# Side-chain swaps in a nanobody against a bacterial DUF2750 protein

The nanobody covers an acidic surface of a bacterial DUF2750 domain-containing protein, where a loop with exposed backbone lies near a helical stretch that mixes aspartates with leucines. Every structure and effect described here comes from computation, and none from a binding experiment.

Target sequence: MLTLTRIQIEKLTKAEGRRRYEYSVKKIVDWEVAWGLYDDGWIMGADDNENPIFPLWPARQLAELCAIGDWKNCLTKEIDLDYLMDDLLPNLIDDEINLGIFGVLDRTDTPVVKPADFLRDLTAECDRY

Starting nanobody: QVQLVESGGGLVQAGGSLRLSCAASGFISGINRRHWYRQAPGKEREWVAAISLSGGVIHYADSVKGRFTISRDNAKNTVYLQMNSLKPEDTAVYYCNVEGLKDKENDYDYWGQGTQVTVSS

The predicted pose of the binder on its target:
Amino acid sequence: MLTLTRIQIEKLTKAEGRRRYEYSVKKIVDWEVAWGLYDDGWIMGADDNENPIFPLWPARQLAELCAIGDWKNCLTKEIDLDYLMDDLLPNLIDDEINLGIFGVLDRTDTPVVKPADFLRDLTAECDRY
Amino acid sequence: QVQLVESGGGLVQAGGSLRLSCAASGFISGINRRHWYRQAPGKEREWVAAISLSGGVIHYADSVKGRFTISRDNAKNTVYLQMNSLKPEDTAVYYCNVEGLKDKENDYDYWGQGTQVTVSS
């Protein structure tokens, strides 16, 4: 499982949204796991228009930083790469639910991506191995 | 812990309208879709309509297309089925259903007890 130092966390959380997205694709494929928030089911966020957004992180420690406020009682839960690509993302595609990748508290630049585009990027990264 | 309660059924003449409601009494997280099904006496249960969590993806069975409209009100945790131009063959018990992904090992699959719709000639 990916484990980050305090300094790595500080640098990553200050990086721009595009860089956080690219980092996430690489690390999710490298470690074959992503992280979500869970409370008797996957926790969903929302965009400014109240559309549901599936929040996802490349590391447990990064997801834990966002488990506050309304989400303070939820758990971090791993999502293995096979389940993500073969089951979760296809369901998000069918229901037209976007993902928020590597959200950071008090920032407005969370990458929001279509699940089909994210699946394509993960597949391309997997093909490099 | 999730209960689904249908209401709004009844007796109506052909050509009339009814609006069914399905209220959920518990929190439902994750990917969930709301469905209506119906079952006429002596027949198998048939799917009628579906609506996604966002309300943006909607599907209908061919037999009801253009006559029925599904919608949802997330603030009230309620799904509706507006049934117009009703026909005697629409007579059935109507059930609402929640299905979707809870997690890797578990799916949502909750059913209401049903509400009777009777369409007379």

Residues are numbered sequentially along each chain, without an antibody scheme. In the first binding loop, CDR1, G30 pairs its backbone with target W42, I31 rests on target L92, and R33 forms a salt bridge with target D95. CDR2 sets L53 against target M44, P52 and I97. In CDR3, K102 and K104 form salt bridges with target D40 and D80, respectively. Each mutant is built on and compared with the running best, initially this design.

## I31F/R33D/L101Y/Y108F

Predicted binding is much weaker with I31F/R33D/L101Y/Y108F, and no reliable pose emerges. R33D puts a negative charge where arginine paired with target D95, so repulsion is plausible. The larger rings at binder positions 31 and 101 may also crowd the target helix.

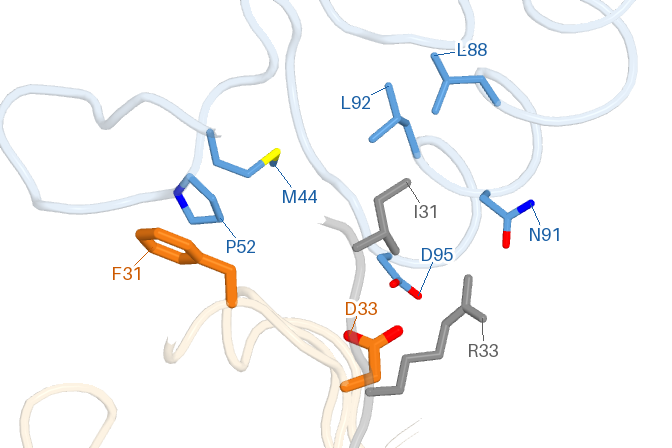
I31F and R33D are overlaid on the earlier pose near target N91, L92 and D95, with old side chains gray, new ones orange and target residues blue. Each close-up shows one of several predicted models, with close polar atoms joined by dashes; the text goes by what most predictions agree on, which may be fewer bonds.

## R33K/V57G

The R33K/V57G mutant is expected to be a much weaker binder and cannot be placed with confidence. Lysine keeps the charge but may not reproduce arginine's bonds to both target N91 and D95. Glycine also removes the side chain that lay against target D95 and E96.

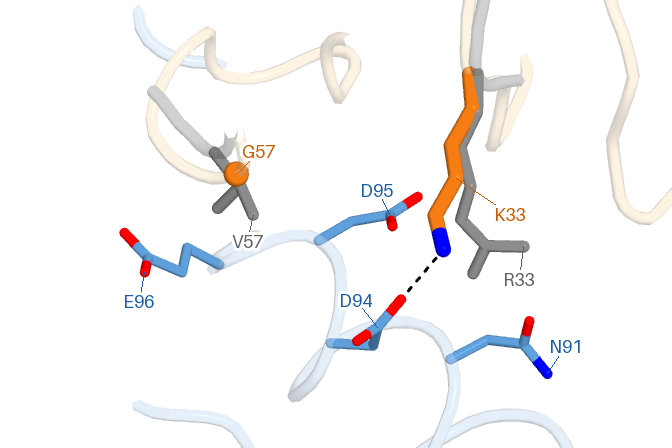
R33K and V57G are shown with target N91, D95 and E96.

## F27Y/G56K

F27Y/G56K is predicted to improve binding and becomes the running best. Whereas F27 only grazed target D39, Y27 lies against target I43 and hydrogen-bonds to the M44 backbone. K56 brushes target N51 and E96, where its charge may help. Binder I31 gains contact with target N91, and S54 bonds to the backbone of target D95. Either swap could account for the gain.

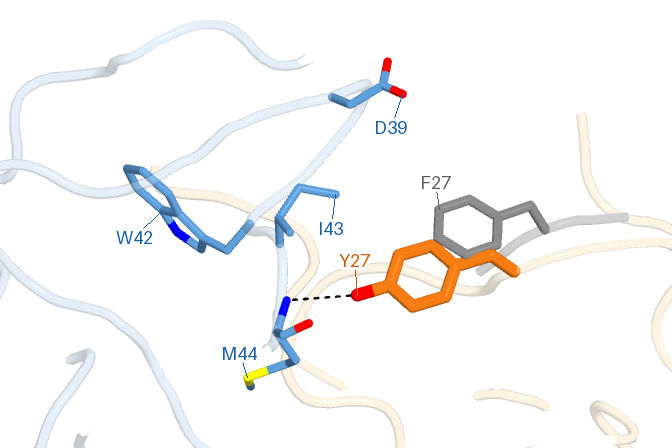
F27Y is shown with target D39, I43 and M44.

## S29H/E105D

With S29H/E105D, predicted binding is reduced. Histidine touches target D39, G41 and I43 but gives up serine's hydrogen bond to the D40 backbone. Binder position 105 makes no steady contact either way. Although contacts form elsewhere, binder I31 and L101 lose touch with target N91 and L88, respectively, suggesting a looser hold on the helix.

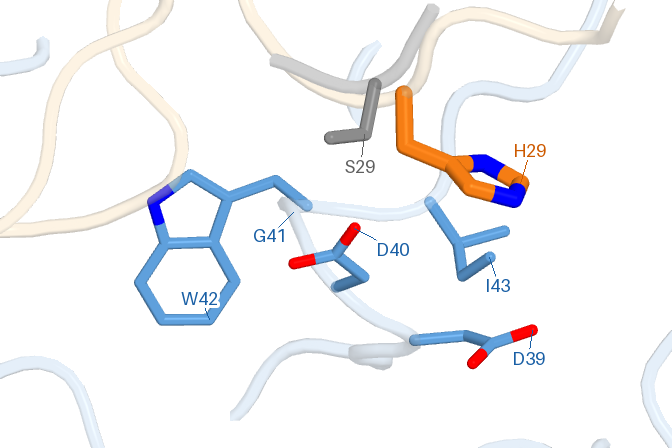
S29H is shown beside the target loop from D39 to I43.

## S52K/D103V

The S52K/D103V mutant is predicted to bind far more weakly, with no dependable pose. Valine cannot make the hydrogen bond from D103 to target Y38. Lysine might complement target D95 in charge, but may be too long for the space S52 occupies against it.

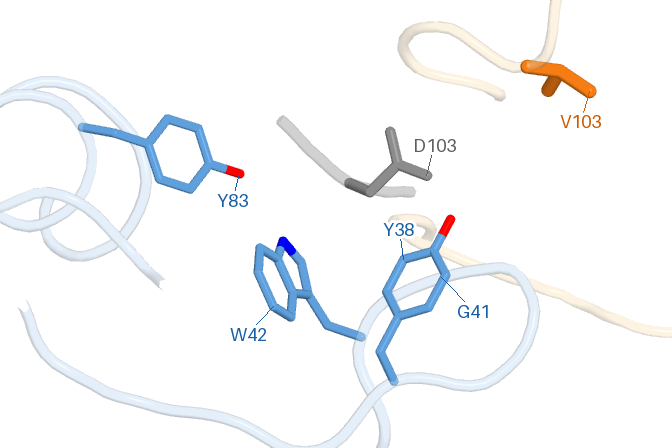
D103V is overlaid on the earlier pose near target Y38 and W42.

## Y27I/I31Y

Y27I/I31Y is predicted to impair binding. I27 loses the tyrosine's contacts with target I43 and M44. Y31 reaches widely, touching target M44, L92 and I97 and hydrogen-bonding to W42, N91 and D95. Binder S29 and G30, however, lose their bonds to the target loop, so the added contacts may come at the cost of displacing CDR1.

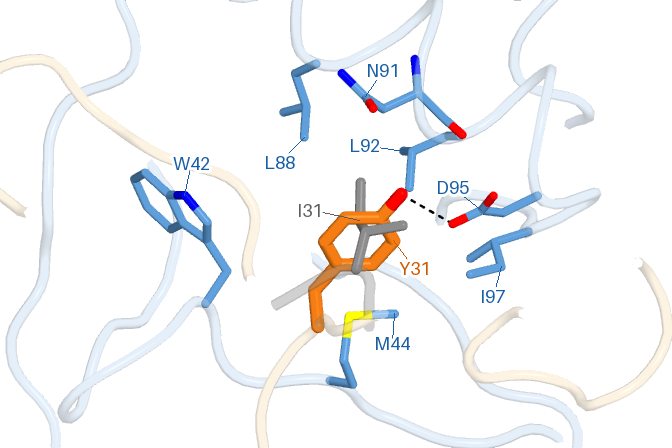
I31Y is shown among target W42, M44, N91, L92 and D95.

## I31L/S54A

Predicted binding is much weaker for I31L/S54A. Leucine retains contact with target N91 and L92. Alanine still touches target P52 but loses serine's hydrogen bond to the D95 backbone. That loss may contribute, though the contacts do not explain so large a drop.

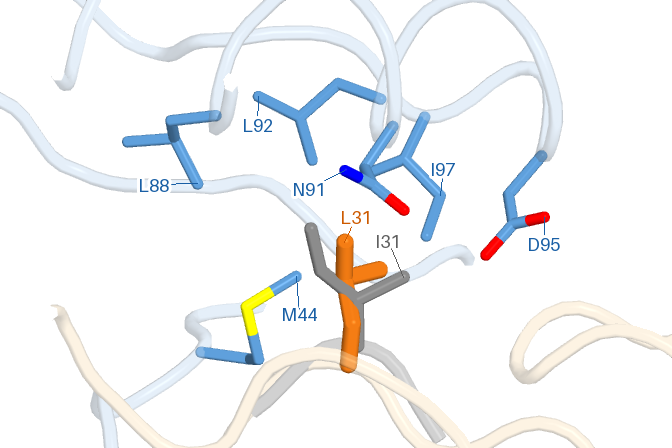
I31L is shown with target M44, N91 and L92.

## S29R/G30W/R33N/L101I

The S29R/G30W/R33N/L101I mutant is expected to be a far weaker binder, and its placement is uncertain. Bulky side chains replace the small residues that bonded to the backbone of target D40 and W42, while asparagine removes the charge paired with target D95. Both crowding and the missing charge are plausible causes.

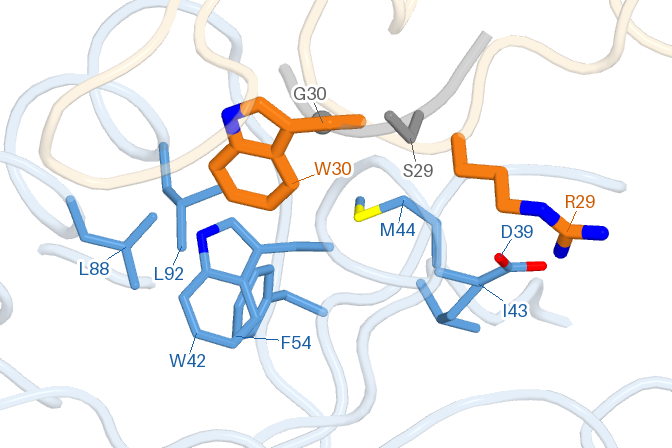
S29R and G30W are shown with target D39, W42, I43 and M44.

## K56F/L101I

K56F/L101I greatly reduces predicted binding. L101 lay against target L88 and N91, whereas isoleucine, which branches closer to the backbone, only skims N91. F56 removes a positive charge near target E96, and binder S54 loses contact with target P52. Losses at both sites may add up.

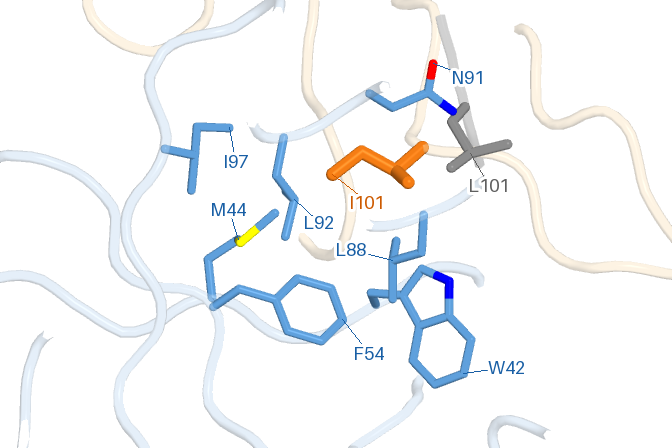
L101I is shown with target W42, L88 and N91.

## I31M/K104R

The I31M/K104R mutant is predicted to bind much more weakly. Methionine loses the hold that I31 had on target N91 and L92. R104 pairs with target D87 as well as D80, but the backbone hydrogen bond to target Y83 disappears, as does that between binder K102 and target W42. The added salt bridge apparently cannot compensate.

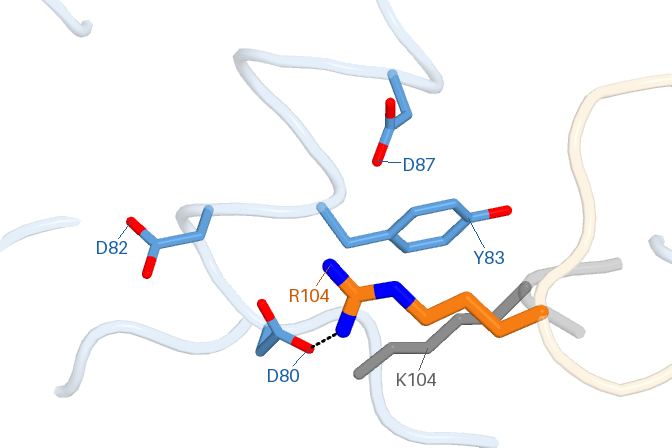
K104R is shown with target D80, Y83 and D87.

## Y27F/K56S/V57G/K104R

Predicted binding is far weaker with Y27F/K56S/V57G/K104R. F27 stays against target I43 but lacks the hydroxyl to bond with M44. S56 gains a hydrogen bond to target E96, while G57 gives up valine's packing on D95 and E96. R104 keeps the salt bridge to target D80 but again loses the Y83 hydrogen bond, hinting that lysine fits better.

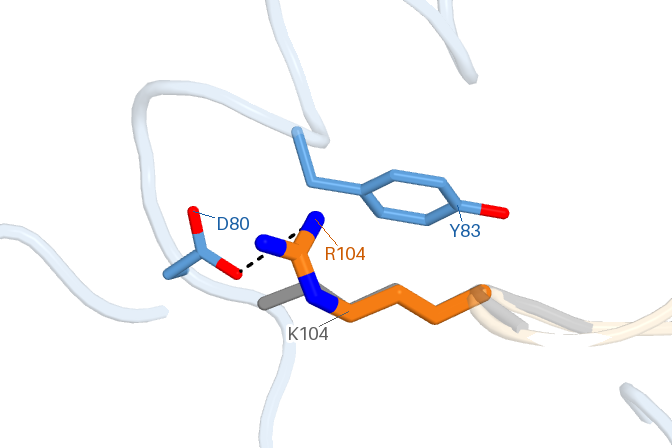
K104R is shown beside target D80 and Y83.

## Y27F/K56G/V57A/D107S

The Y27F/K56G/V57A/D107S mutant is expected to be a weaker binder. It reverts both retained swaps, losing the bond to target M44, and the shorter A57 only grazes target D94 and D95. Binder position 107 has no steady contact before or after. Binder S52 gains a bond to the target D95 backbone, but thinner packing on target L88 and N91 may offset it.

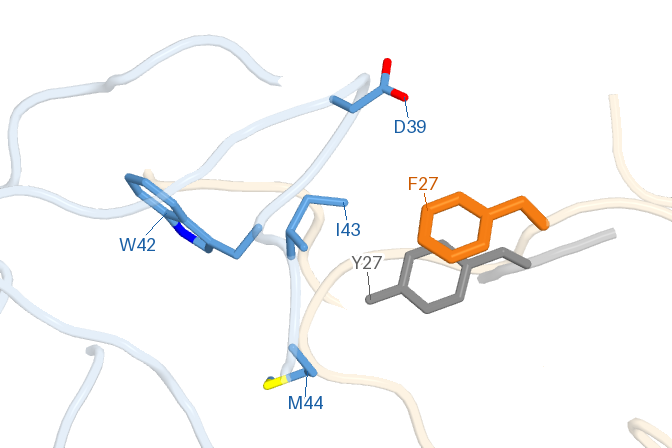
Y27F is shown with target I43 and M44.

## I31W/L53E/S54T/K56P

I31W/L53E/S54T/K56P is predicted to impair binding severely, leaving no trustworthy pose. Glutamate brings a charge to the nonpolar patch of target M44, P52 and I97, where burial is probably costly. Tryptophan may also overfill binder position 31, and proline may distort CDR2.

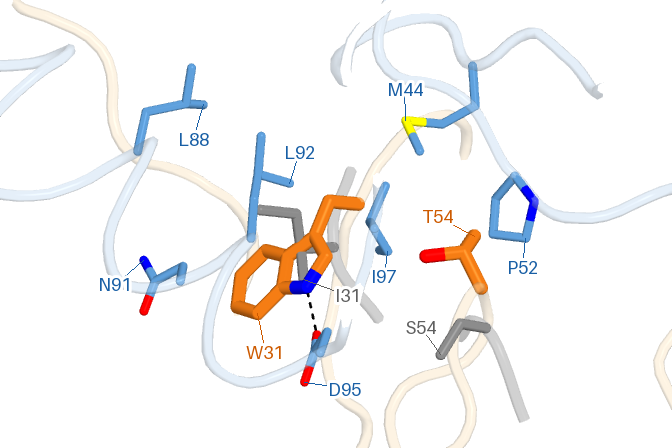
I31W and S54T are shown with target M44, P52, L92 and D95.

## S29D/S54P/D103R/Y108W

With S29D/S54P/D103R/Y108W, predicted binding is greatly reduced and the pose is unresolved. D29 brings an acid close to target D39 and D40, inviting repulsion. Proline and arginine replace residues that hydrogen-bonded to target D95 and Y38, respectively, so several attachment points may fail together.

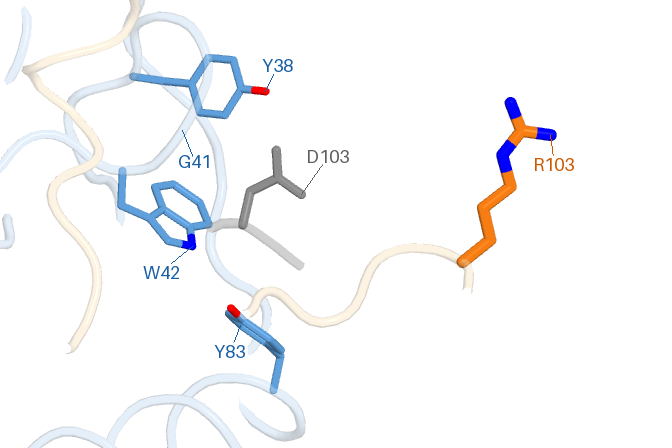
D103R is overlaid on the earlier pose near target Y38, W42 and Y83.

## S29V/V57K

The S29V/V57K mutant is predicted to bind much more weakly and has no reliable placement. Valine lacks the serine hydroxyl suited to bonding with the target D40 backbone. Lysine at binder position 57 matches target D95 and E96 in charge, but may sacrifice valine's compact fit against them.

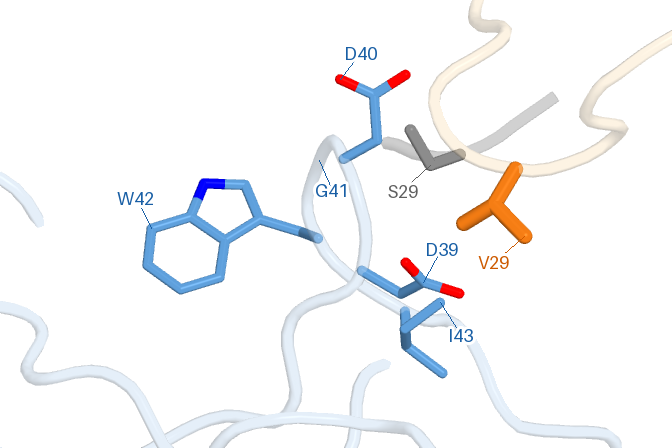
S29V is overlaid on the earlier pose near target D39, D40 and G41.

## N32Y/L53I/L101K/D107S

Predicted binding is stronger with N32Y/L53I/L101K/D107S, which becomes the running best. K101 trades leucine's packing on target L88 and N91 for a salt bridge with D87. I53 keeps leucine's nonpolar contacts, Y32 lightly touches target D95, and S107 makes no steady contact. Binder N74 gains a bond to the target E50 backbone, while binder I31 and R33 release target N91. The new salt bridge is a plausible contributor, but no mutant isolates it.

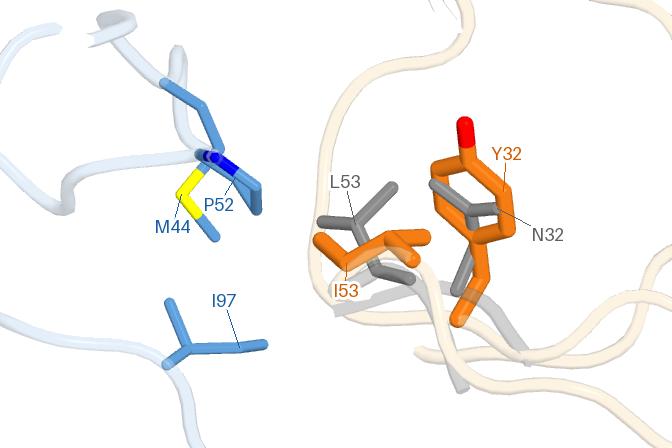
L53I and N32Y are shown with target M44, P52 and I97.

## S29H/Y108M

The S29H/Y108M mutant is predicted to bind more tightly and is carried forward. Histidine again exchanges the bond to target D40 for contact with D39, G41 and I43, while binder position 108 has no steady contact either way. Binder I31 gains target M44 and D103 gains target K77, though Y27 leaves target I43 and M44, and I53 leaves target P52. S29H accompanied weaker predicted binding alongside E105D, so the partner swap or the changed background presumably matters.

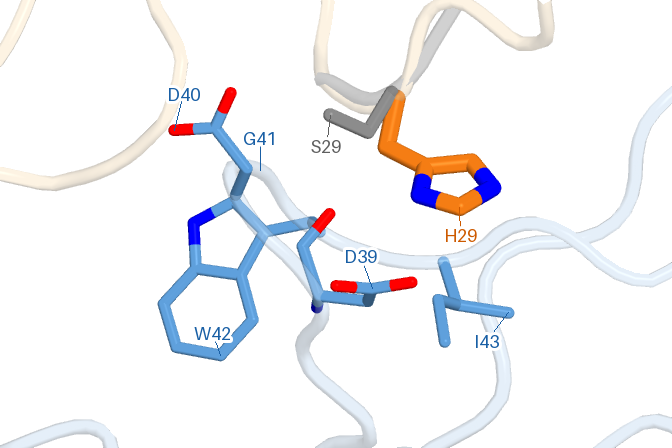
S29H is shown with target D39, G41 and I43.

## S54G/V57W/K102I/D103P

S54G/V57W/K102I/D103P is expected to give a far weaker binder, with no convincing pose. Isoleucine cannot form the salt bridge to target D40. Proline removes the group that bonded to target Y38 and may disturb the neighboring backbone pairing with target W42. The CDR2 swaps also alter residues that fit against target P52, D95 and E96.

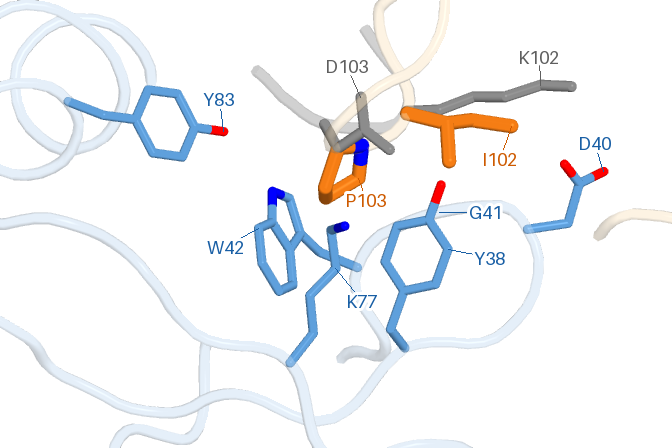
D103P and K102I are overlaid on the earlier pose near target Y38, D40 and W42.

## The combined swaps: F27Y/S29H/N32Y/L53I/G56K/L101K/D107S/Y108M

The best design overall is the running best reached with S29H/Y108M. It is predicted to bind much more tightly than the starting nanobody, and its interface is modelled with confidence.

Final nanobody: QVQLVESGGGLVQAGGSLRLSCAASGYIHGIYRRHWYRQAPGKEREWVAAISISGKVIHYADSVKGRFTISRDNAKNTVYLQMNSLKPEDTAVYYCNVEGKKDKENSMDYWGQGTQVTVSS

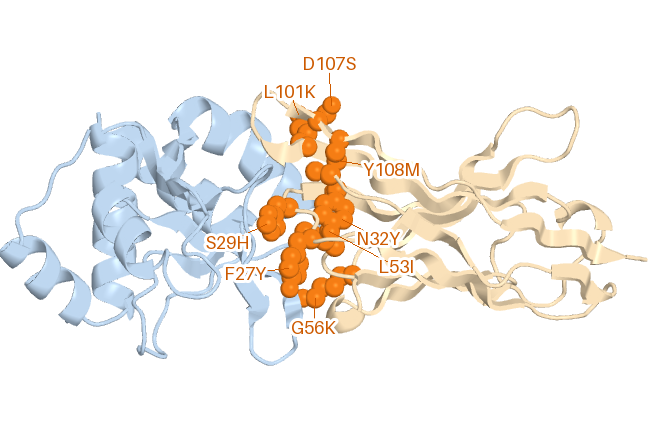
The whole final complex is shown with the target pale blue, the binder pale orange and the side chains that differ from the start as orange spheres.

## What this target wants from a binder

The predictions favor positive charges placed against particular target aspartates: binder R33 with D95, K101 with D87, K102 with D40 and K104 with D80. They also favor backbone pairing from binder G30 and K102 to target W42, and hydrogen bonds from binder D103 to target Y38 and from binder S54 to the target D95 backbone.

Moderately sized aliphatic side chains supply much of the packing, with I31 on target M44 and L92, isoleucine or leucine at 53 on target M44 and I97, and V57 on target D95 and E96. Histidine at binder position 29 can cover the target loop, although its value appears to depend on context.

The predictions disfavor mutants that replace binder I31, R33, S54, V57 or D103, put acids at 29, 33 or 53, or use arginine at 104. Positive charge alone is not enough, since mutants with lysine at 52 or 57 are predicted to bind much more weakly. Because every mutant combines swaps, these preferences for individual positions remain inferences.